# Nanobody design against a polymerase beta nucleotidyltransferase domain

The target is a polymerase beta nucleotidyltransferase domain-containing protein from the Terrabacteria group.

Target sequence: MKNIETIALEVINEYPIKRAAFFGSAARGDMTATSDIDMLVEFLPDTRGILFFSLQIDLEEAFNRTVDLITFDALQHEAKEQFKKNVRQDVRIIYEREN

Starting nanobody, numbered sequentially along the chain: QVQLAESGGGLVQPGGSLRLSCSASGGIDLDGYTGWYRQAPGKQRELVASITRRKGSRTNYADSVKGRFTISRDNVEKRVYLEMNNLKPEDTAVYYCNAFRRGEQYWGQGTQVTVSS

In silico complex, binder last:
Amino acid sequence: MKNIETIALEVINEYPIKRAAFFGSAARGDMTATSDIDMLVEFLPDTRGILFFSLQIDLEEAFNRTVDLITFDALQHEAKEQFKKNVRQDVRIIYEREN
Amino acid sequence: QVQLAESGGGLVQPGGSLRLSCSASGGIDLDGYTGWYRQAPGKQRELVASITRRKGSRTNYADSVKGRFTISRDNVEKRVYLEMNNLKPEDTAVYYCNAFRRGEQYWGQGTQVTVSS
């Protein structure tokens, strides 16, 4: 039996990703059977953003669930400070590439 | 030990075509993520095309090459290709093959593509 972290890592390890995290209920461990899976990702910089939707689709297929995928960069530039604070409150890093 | 090798670069005139090929040695095949990157002098390396793992393969392209470049995988020859058509001087760069397997990143040495009249 695979947990959500293991499922995510199987996909993430096939992509040029610098780091990835859960946030929201996925990070807290209190997801319901119908909860979306909330994830943050940072791609390696030379990817130029073209892999975002491909990753989202592969994650959704792997989880058989909707994935709400955002980038760390988009979060950093988010103008709504309360939204940014709410996301950062419940972040759990699951993958980070060393250099 | 795994190594990637690119071939098929060269000098062509604007409007011309080239086909790049990427192969792997050392006991892996190219049935996972493979990307073609390019780096022009004085510029940052950029991803221009990618193909995902074989099951449900998806292709992605940079806006600058959409409609002109096609990435593909040949499972019999265990190669990934980049067909480049209608080449422009701004496509001049060293082109690199990149693959990820079990979290490990592999790069080729690069192949020069020069588009000049």

All structures and binding changes here come from computational prediction, not measurement.

## Trial 1: T52D, F100W, R102N, G103I

In the binder's CDR2, T52 rests against target Y15. In CDR3, F100 covers target E14, Y15, P16 and R97, R102 grazes target N13 and E14, and the G103 backbone hydrogen-bonds to target N13 and R97.

Replacing all four is computed to be strongly unfavorable, leaving no reliable binding pose. Larger side chains at 100 and 103 may crowd CDR3, though the substitutions cannot be judged separately.

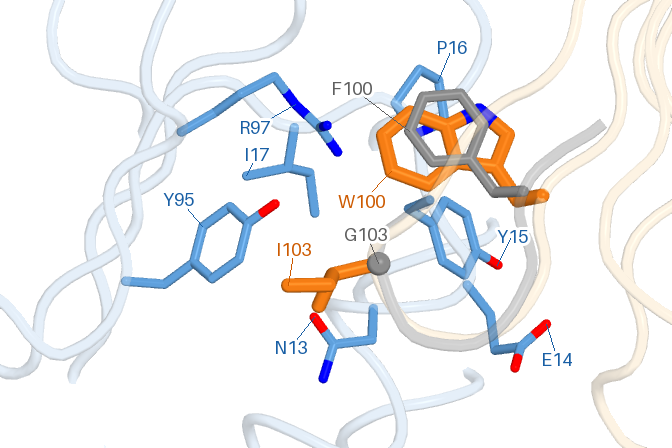
F100W and G103I laid onto the earlier pose near target N13, Y15, P16 and R97, with old side chains gray, new ones orange and target residues blue. Each close-up shows one of several predicted models, with close polar atoms joined by dashes; the text goes by what most predictions agree on, which may be fewer bonds.

## Trial 2: T52G, R58I, R101T, G103S

Binder R58, in CDR2, lies against target I57 and forms salt bridges with target D58 and E61. Binder T52 meets target Y15, G103 bonds to target N13 and R97, and CDR3's R101 has no consistent partner.

The set is computed to be highly unfavorable, and the nanobody's placement becomes uncertain. Removing a positive charge opposite two acidic residues is one plausible cause.

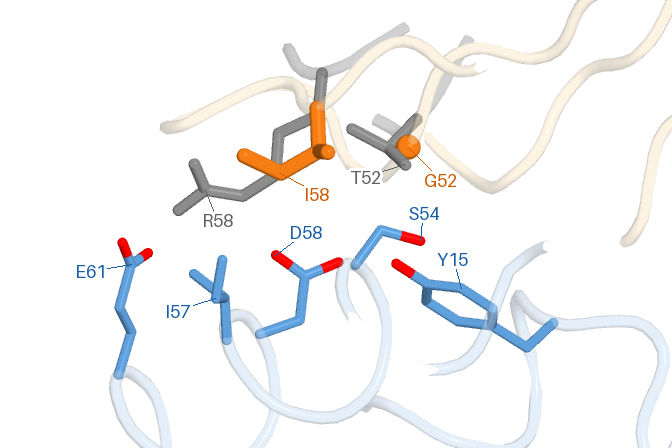
R58I and T52G with target Y15, I57, D58 and E61.

## Trial 3: F100Y

This substitution adds a hydroxyl to the binder ring that covers target E14, Y15, P16 and R97.

Tyrosine is computed to be unfavorable and yields no dependable pose. The largely nonpolar surface of target Y15 and P16 may offer the hydroxyl neither room nor a hydrogen-bond partner.

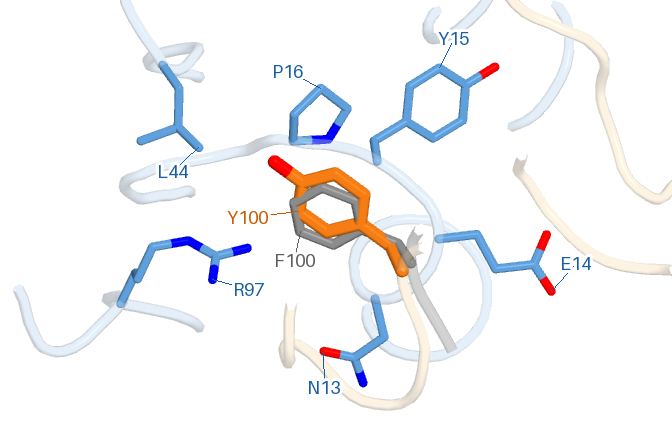
F100Y beside target E14, Y15, P16 and R97.

## Trial 4: R58K, F100W

Both substitutions preserve chemical class. Binder position 58, paired with target D58 and E61, stays positive, and position 100, over target Y15 and P16, stays aromatic.

Together they are computed to be very unfavorable, with no well-defined complex. Tryptophan may be too bulky, and lysine may not reproduce arginine's reach and forked hydrogen bonding.

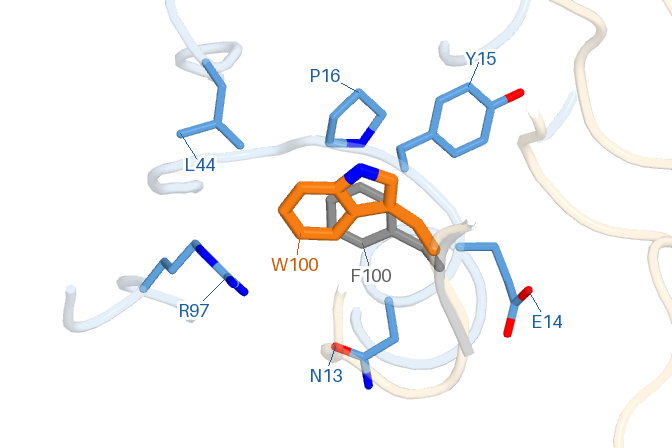
F100W near target Y15, P16 and R97.

## Trial 5: F100M

The binder's aromatic ring against target E14, Y15, P16 and R97 becomes a flexible, unbranched side chain.

This is computed to be favorable, and the variant becomes the best design so far. M100 concentrates on target Y15 and P16, while binder R58 gains contact with target S54. Methionine probably conforms to the patch better than a rigid ring, even though it touches less of the target.

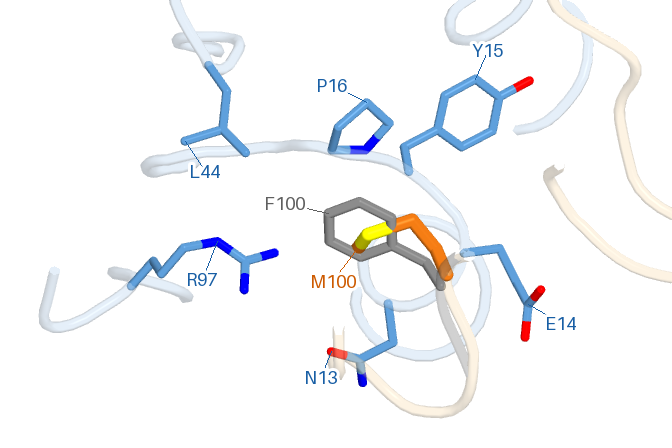
F100M beside target E14, Y15, P16 and R97.

## Trial 6: G32D, R53Q, M100L, G103M

Target E14 is brushed by binder G32 in CDR1 and salt-bridged by R53 in CDR2. Binder M100 sits on target Y15 and P16, and G103 bonds to target N13 and R97.

The combination is computed to be strongly unfavorable, and no trustworthy pose emerges. Adding an acid while removing a base near target E14 could cause repulsion, and either CDR3 substitution could disturb the fit.

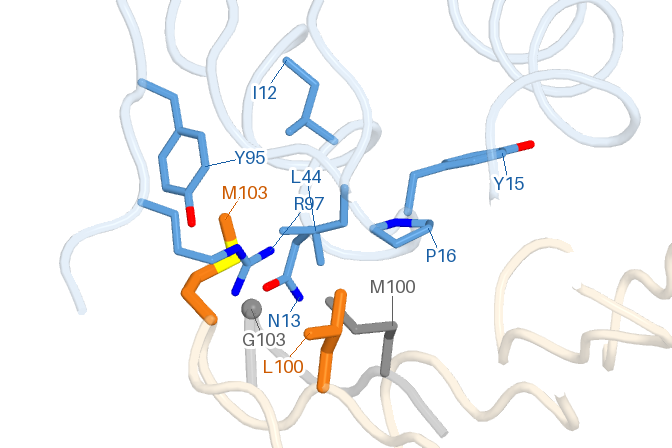
M100L and G103M with target N13, Y15, P16 and R97.

## Trial 7: R53P, R102P

Prolines replace binder R53, which pairs with target E14, and R102, which skims target N13.

The pair is computed to be markedly unfavorable. P53 touches target E14 and Y15, and P102 touches target N13, but the salt bridge is gone. Binder framework residue L47 also loses its backbone hydrogen bond to target D46 and its contacts with target T47 and L51. The stiffened loops may tilt the framework away.

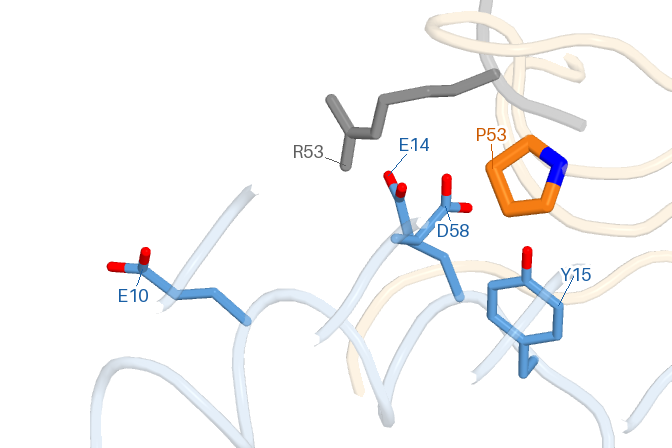
R53P near target E14 and Y15.

## Trial 8: Y33R

Binder Y33, in CDR1, lies against target P16 and L51.

Arginine here is computed to be highly unfavorable, and the complex cannot be modelled reliably. Those nonpolar neighbors probably cannot compensate for stripping water from a charged group.

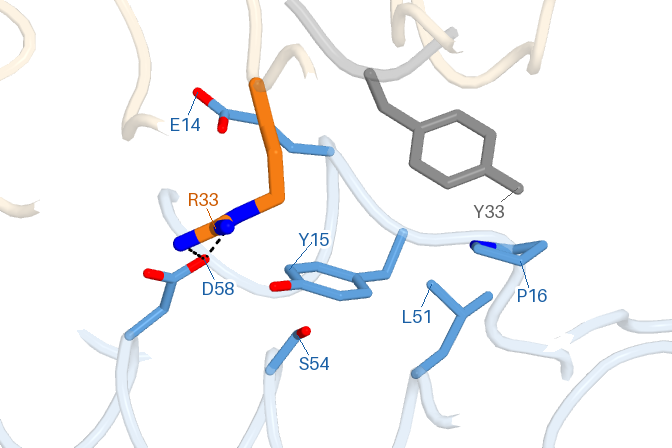
Y33R with target Y15, P16 and L51.

## Trial 9: Y33K, R53I

Lysine replaces the binder tyrosine facing target P16 and L51, and isoleucine replaces the arginine paired with target E14.

The result is computed to be very unfavorable, again without a settled pose. A charge at 33 is the likely liability, as in trial 8, though R53I may contribute.

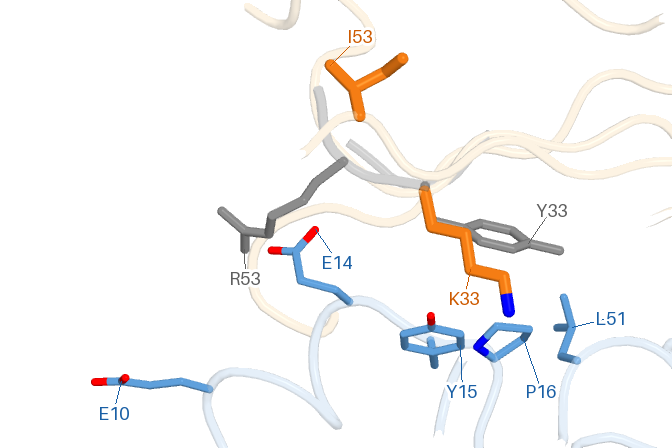
Y33K and R53I laid onto the earlier pose near target E14, P16 and L51.

## Trial 10: Y33L, R53N

The same binder positions change: Y33, on target P16 and L51, and R53, bridged to target E14.

These substitutions are computed to be favorable and join M100 in the best design so far. L33 contacts target E14 and Y15. N53 only grazes target E14, whose salt bridge passes to binder R54. Binder R58 gains hydrogen bonds to target S54 and loses its bridge to target E61. A compact hydrophobe at 33 may fit better while R54 covers for the missing charge, but neither substitution is tested alone.

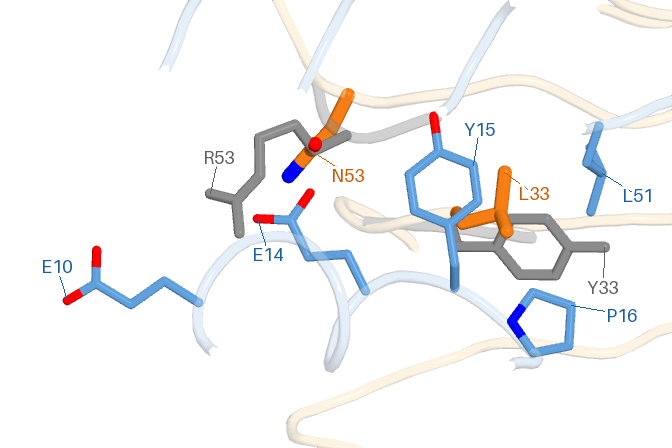
Y33L and R53N with target E14, Y15, P16 and L51.

## Trial 11: L33N

Binder L33, against target E14 and Y15, becomes a polar residue of similar size.

The substitution is computed to be unfavorable. N33 hydrogen-bonds to the backbone of target E14 but gives up target Y15, suggesting that the new bond does not repay the lost hydrophobic contact.

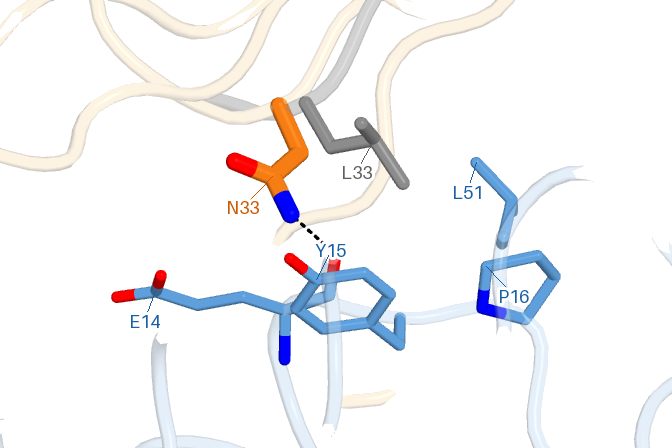
L33N beside target E14 and Y15.

## Trial 12: T52Y

Binder T52 makes only light contact with target Y15 and S54.

A tyrosine in its place is computed to be strongly unfavorable, leaving the binding arrangement unresolved. Light contact need not mean spare room, and the ring probably crowds the interface.

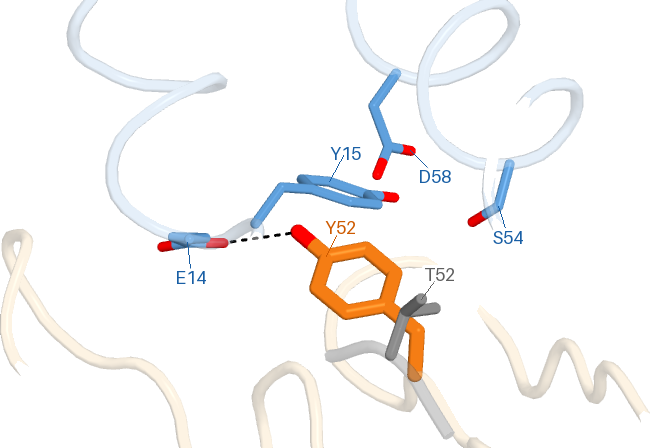
T52Y near target Y15, S54 and D58.

## Trial 13: I28L, N53R, G56S, Q105M

Binder I28 in CDR1 and G56 in CDR2 have no persistent target contact. N53 brushes target E14, and Q105 in CDR3 just reaches target P16 and L44.

Computed to be favorable, the set is carried forward whole as the best design so far. M105 settles against target P16 and L44, and R53 takes back the target E14 salt bridge from binder R54. Binder L33 leaves target E14 and reaches L51, while framework N60 hydrogen-bonds to target S54. With binder L28 and S56 still unengaged, added hydrophobic burial at 105 and the bridge from 53 are plausible, unseparated contributors.

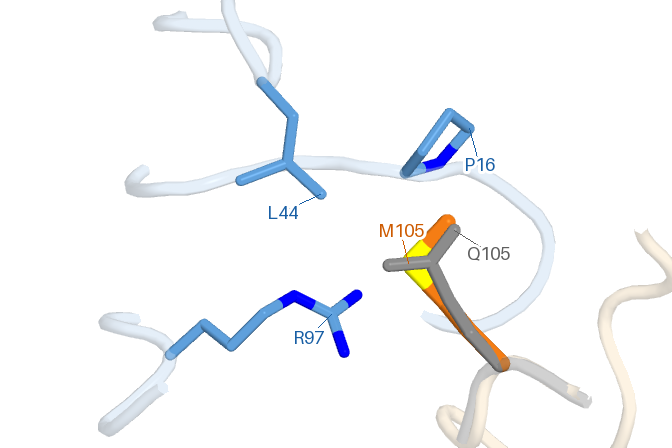
Q105M with target P16, L44 and R97.

## Trial 14: L33I, R53F

Binder L33 now touches target Y15, P16 and L51, and R53 pairs with target E14.

Changing both is computed to be unfavorable. I33 keeps target Y15 and L51 and adds a backbone bond to E14, but misses P16. F53 finds no stable partner, and binder R54 resumes the salt bridge. Since trial 10 tolerates losing R53, isoleucine's branching or an unpartnered phenylalanine may matter more than the charge.

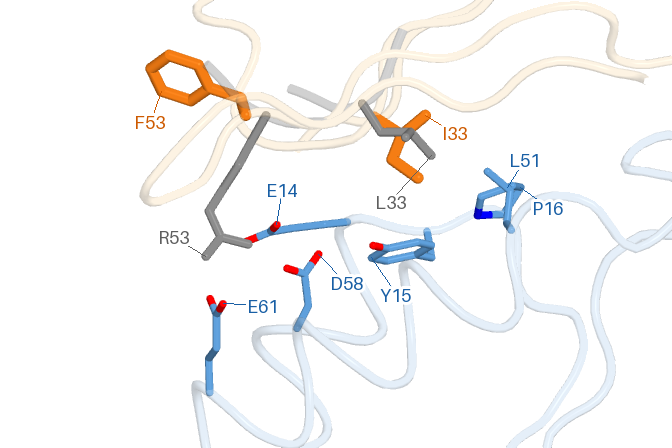
L33I and R53F near target E14, Y15, P16 and L51.

## Trial 15: L33Y, M100F, G103N, M105Q

Binder L33, M100 and M105, all touching target P16, revert to their starting residues. G103, bonded to target N13 and R97, becomes asparagine.

This variant is computed to be very unfavorable. Y33 and F100 still reach target P16, but Q105 makes only glancing contacts. N103 gains a hydrogen bond to target Y95 and loses the backbone bond to N13, and binder R53 loses its bridge to target E14. Poorer hydrophobic fit and a shifted CDR3 may both contribute.

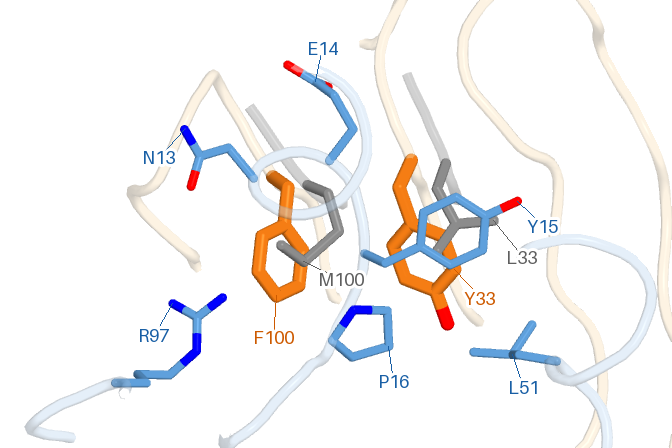
M100F and L33Y with target Y15, P16, L51 and R97.

## Trial 16: L33Q, R58Y, R102T, G103R

Binder L33 contacts target Y15, P16 and L51, and R58 engages target I57 and D58. R102 skims target N13, while G103 bonds to target N13 and R97.

The four substitutions are computed to be highly unfavorable. Q33 keeps target Y15 and bonds to E14 but loses P16 and L51. Y58 keeps target I57 without the salt bridge, and R103 trades target R97 for Y95. Binder framework residues Y37, R45 and E46 lose contacts with target D46 and R48, suggesting that the whole nanobody shifts.

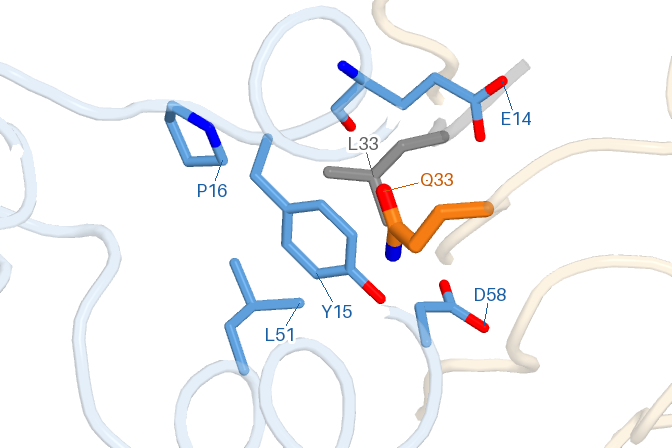
L33Q beside target E14, Y15, P16 and L51.

## Trial 17: T52H, R58H, M100Y, M105W

Rings replace four binder side chains: T52 near target Y15 and S54, R58 at target I57 and D58, and both methionines on target P16.

The change is computed to be strongly unfavorable, with no credible pose. Trials 3 and 12 point to tyrosine at 100 and bulk at 52 as possible causes.

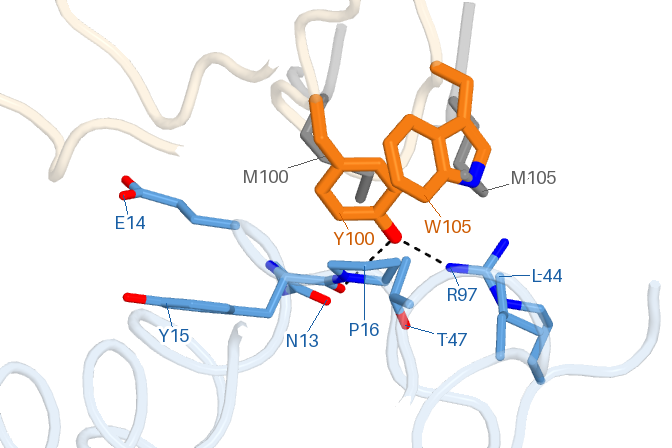
M100Y and M105W near target Y15, P16, L44 and R97.

## The resulting design and the target's preferences

The best design overall comes from trial 13. It carries I28L, Y33L, G56S, F100M and Q105M, and its binding is computed to be far more favorable than that of the starting nanobody.

Final sequence: QVQLAESGGGLVQPGGSLRLSCSASGGLDLDGLTGWYRQAPGKQRELVASITRRKSSRTNYADSVKGRFTISRDNVEKRVYLEMNNLKPEDTAVYYCNAMRRGEMYWGQGTQVTVSS

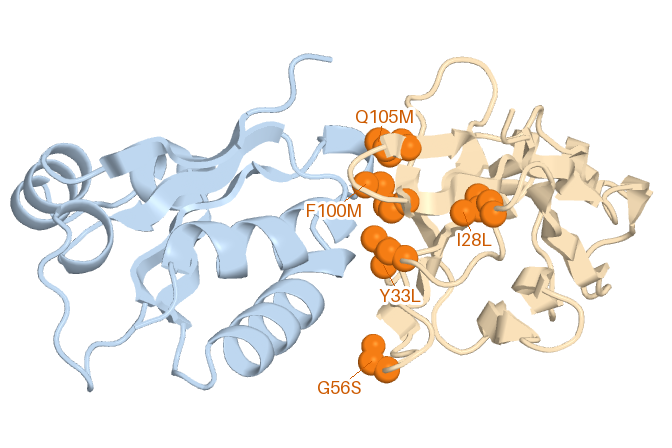
The final complex, with the target pale blue, the binder pale orange and side chains that differ from the start as orange spheres.

The predictions favor nonaromatic hydrophobic side chains around target Y15, P16, L44 and L51: leucine at binder position 33 and methionine at 100 and 105. Single substitutions support M100 over phenylalanine and L33 over asparagine, whereas M105 is supported only as part of a group.

Around this patch, the favored design pairs binder R53 with target E14, a role that binder R54 can take over, and binder R58 with target D58. It keeps a small residue at 52 and glycine at 103, whose backbone bonds to target N13 and R97. Every variant altering binder R58 or G103 is computed to be strongly unfavorable, though all carry other substitutions.

The binder framework also carries the modelled interface. Y37 and R45 engage target D46, E46 pairs with target R48, L47 bonds to target D46 and covers T47, I50 and L51, and N60 bonds to target S54. These positions are untested, but loop substitutions can disrupt their contacts.

The predictions argue against positive or amide side chains at binder position 33, tyrosine at 52 or 100 and, less certainly, tryptophan at 100 and prolines at 53 and 102.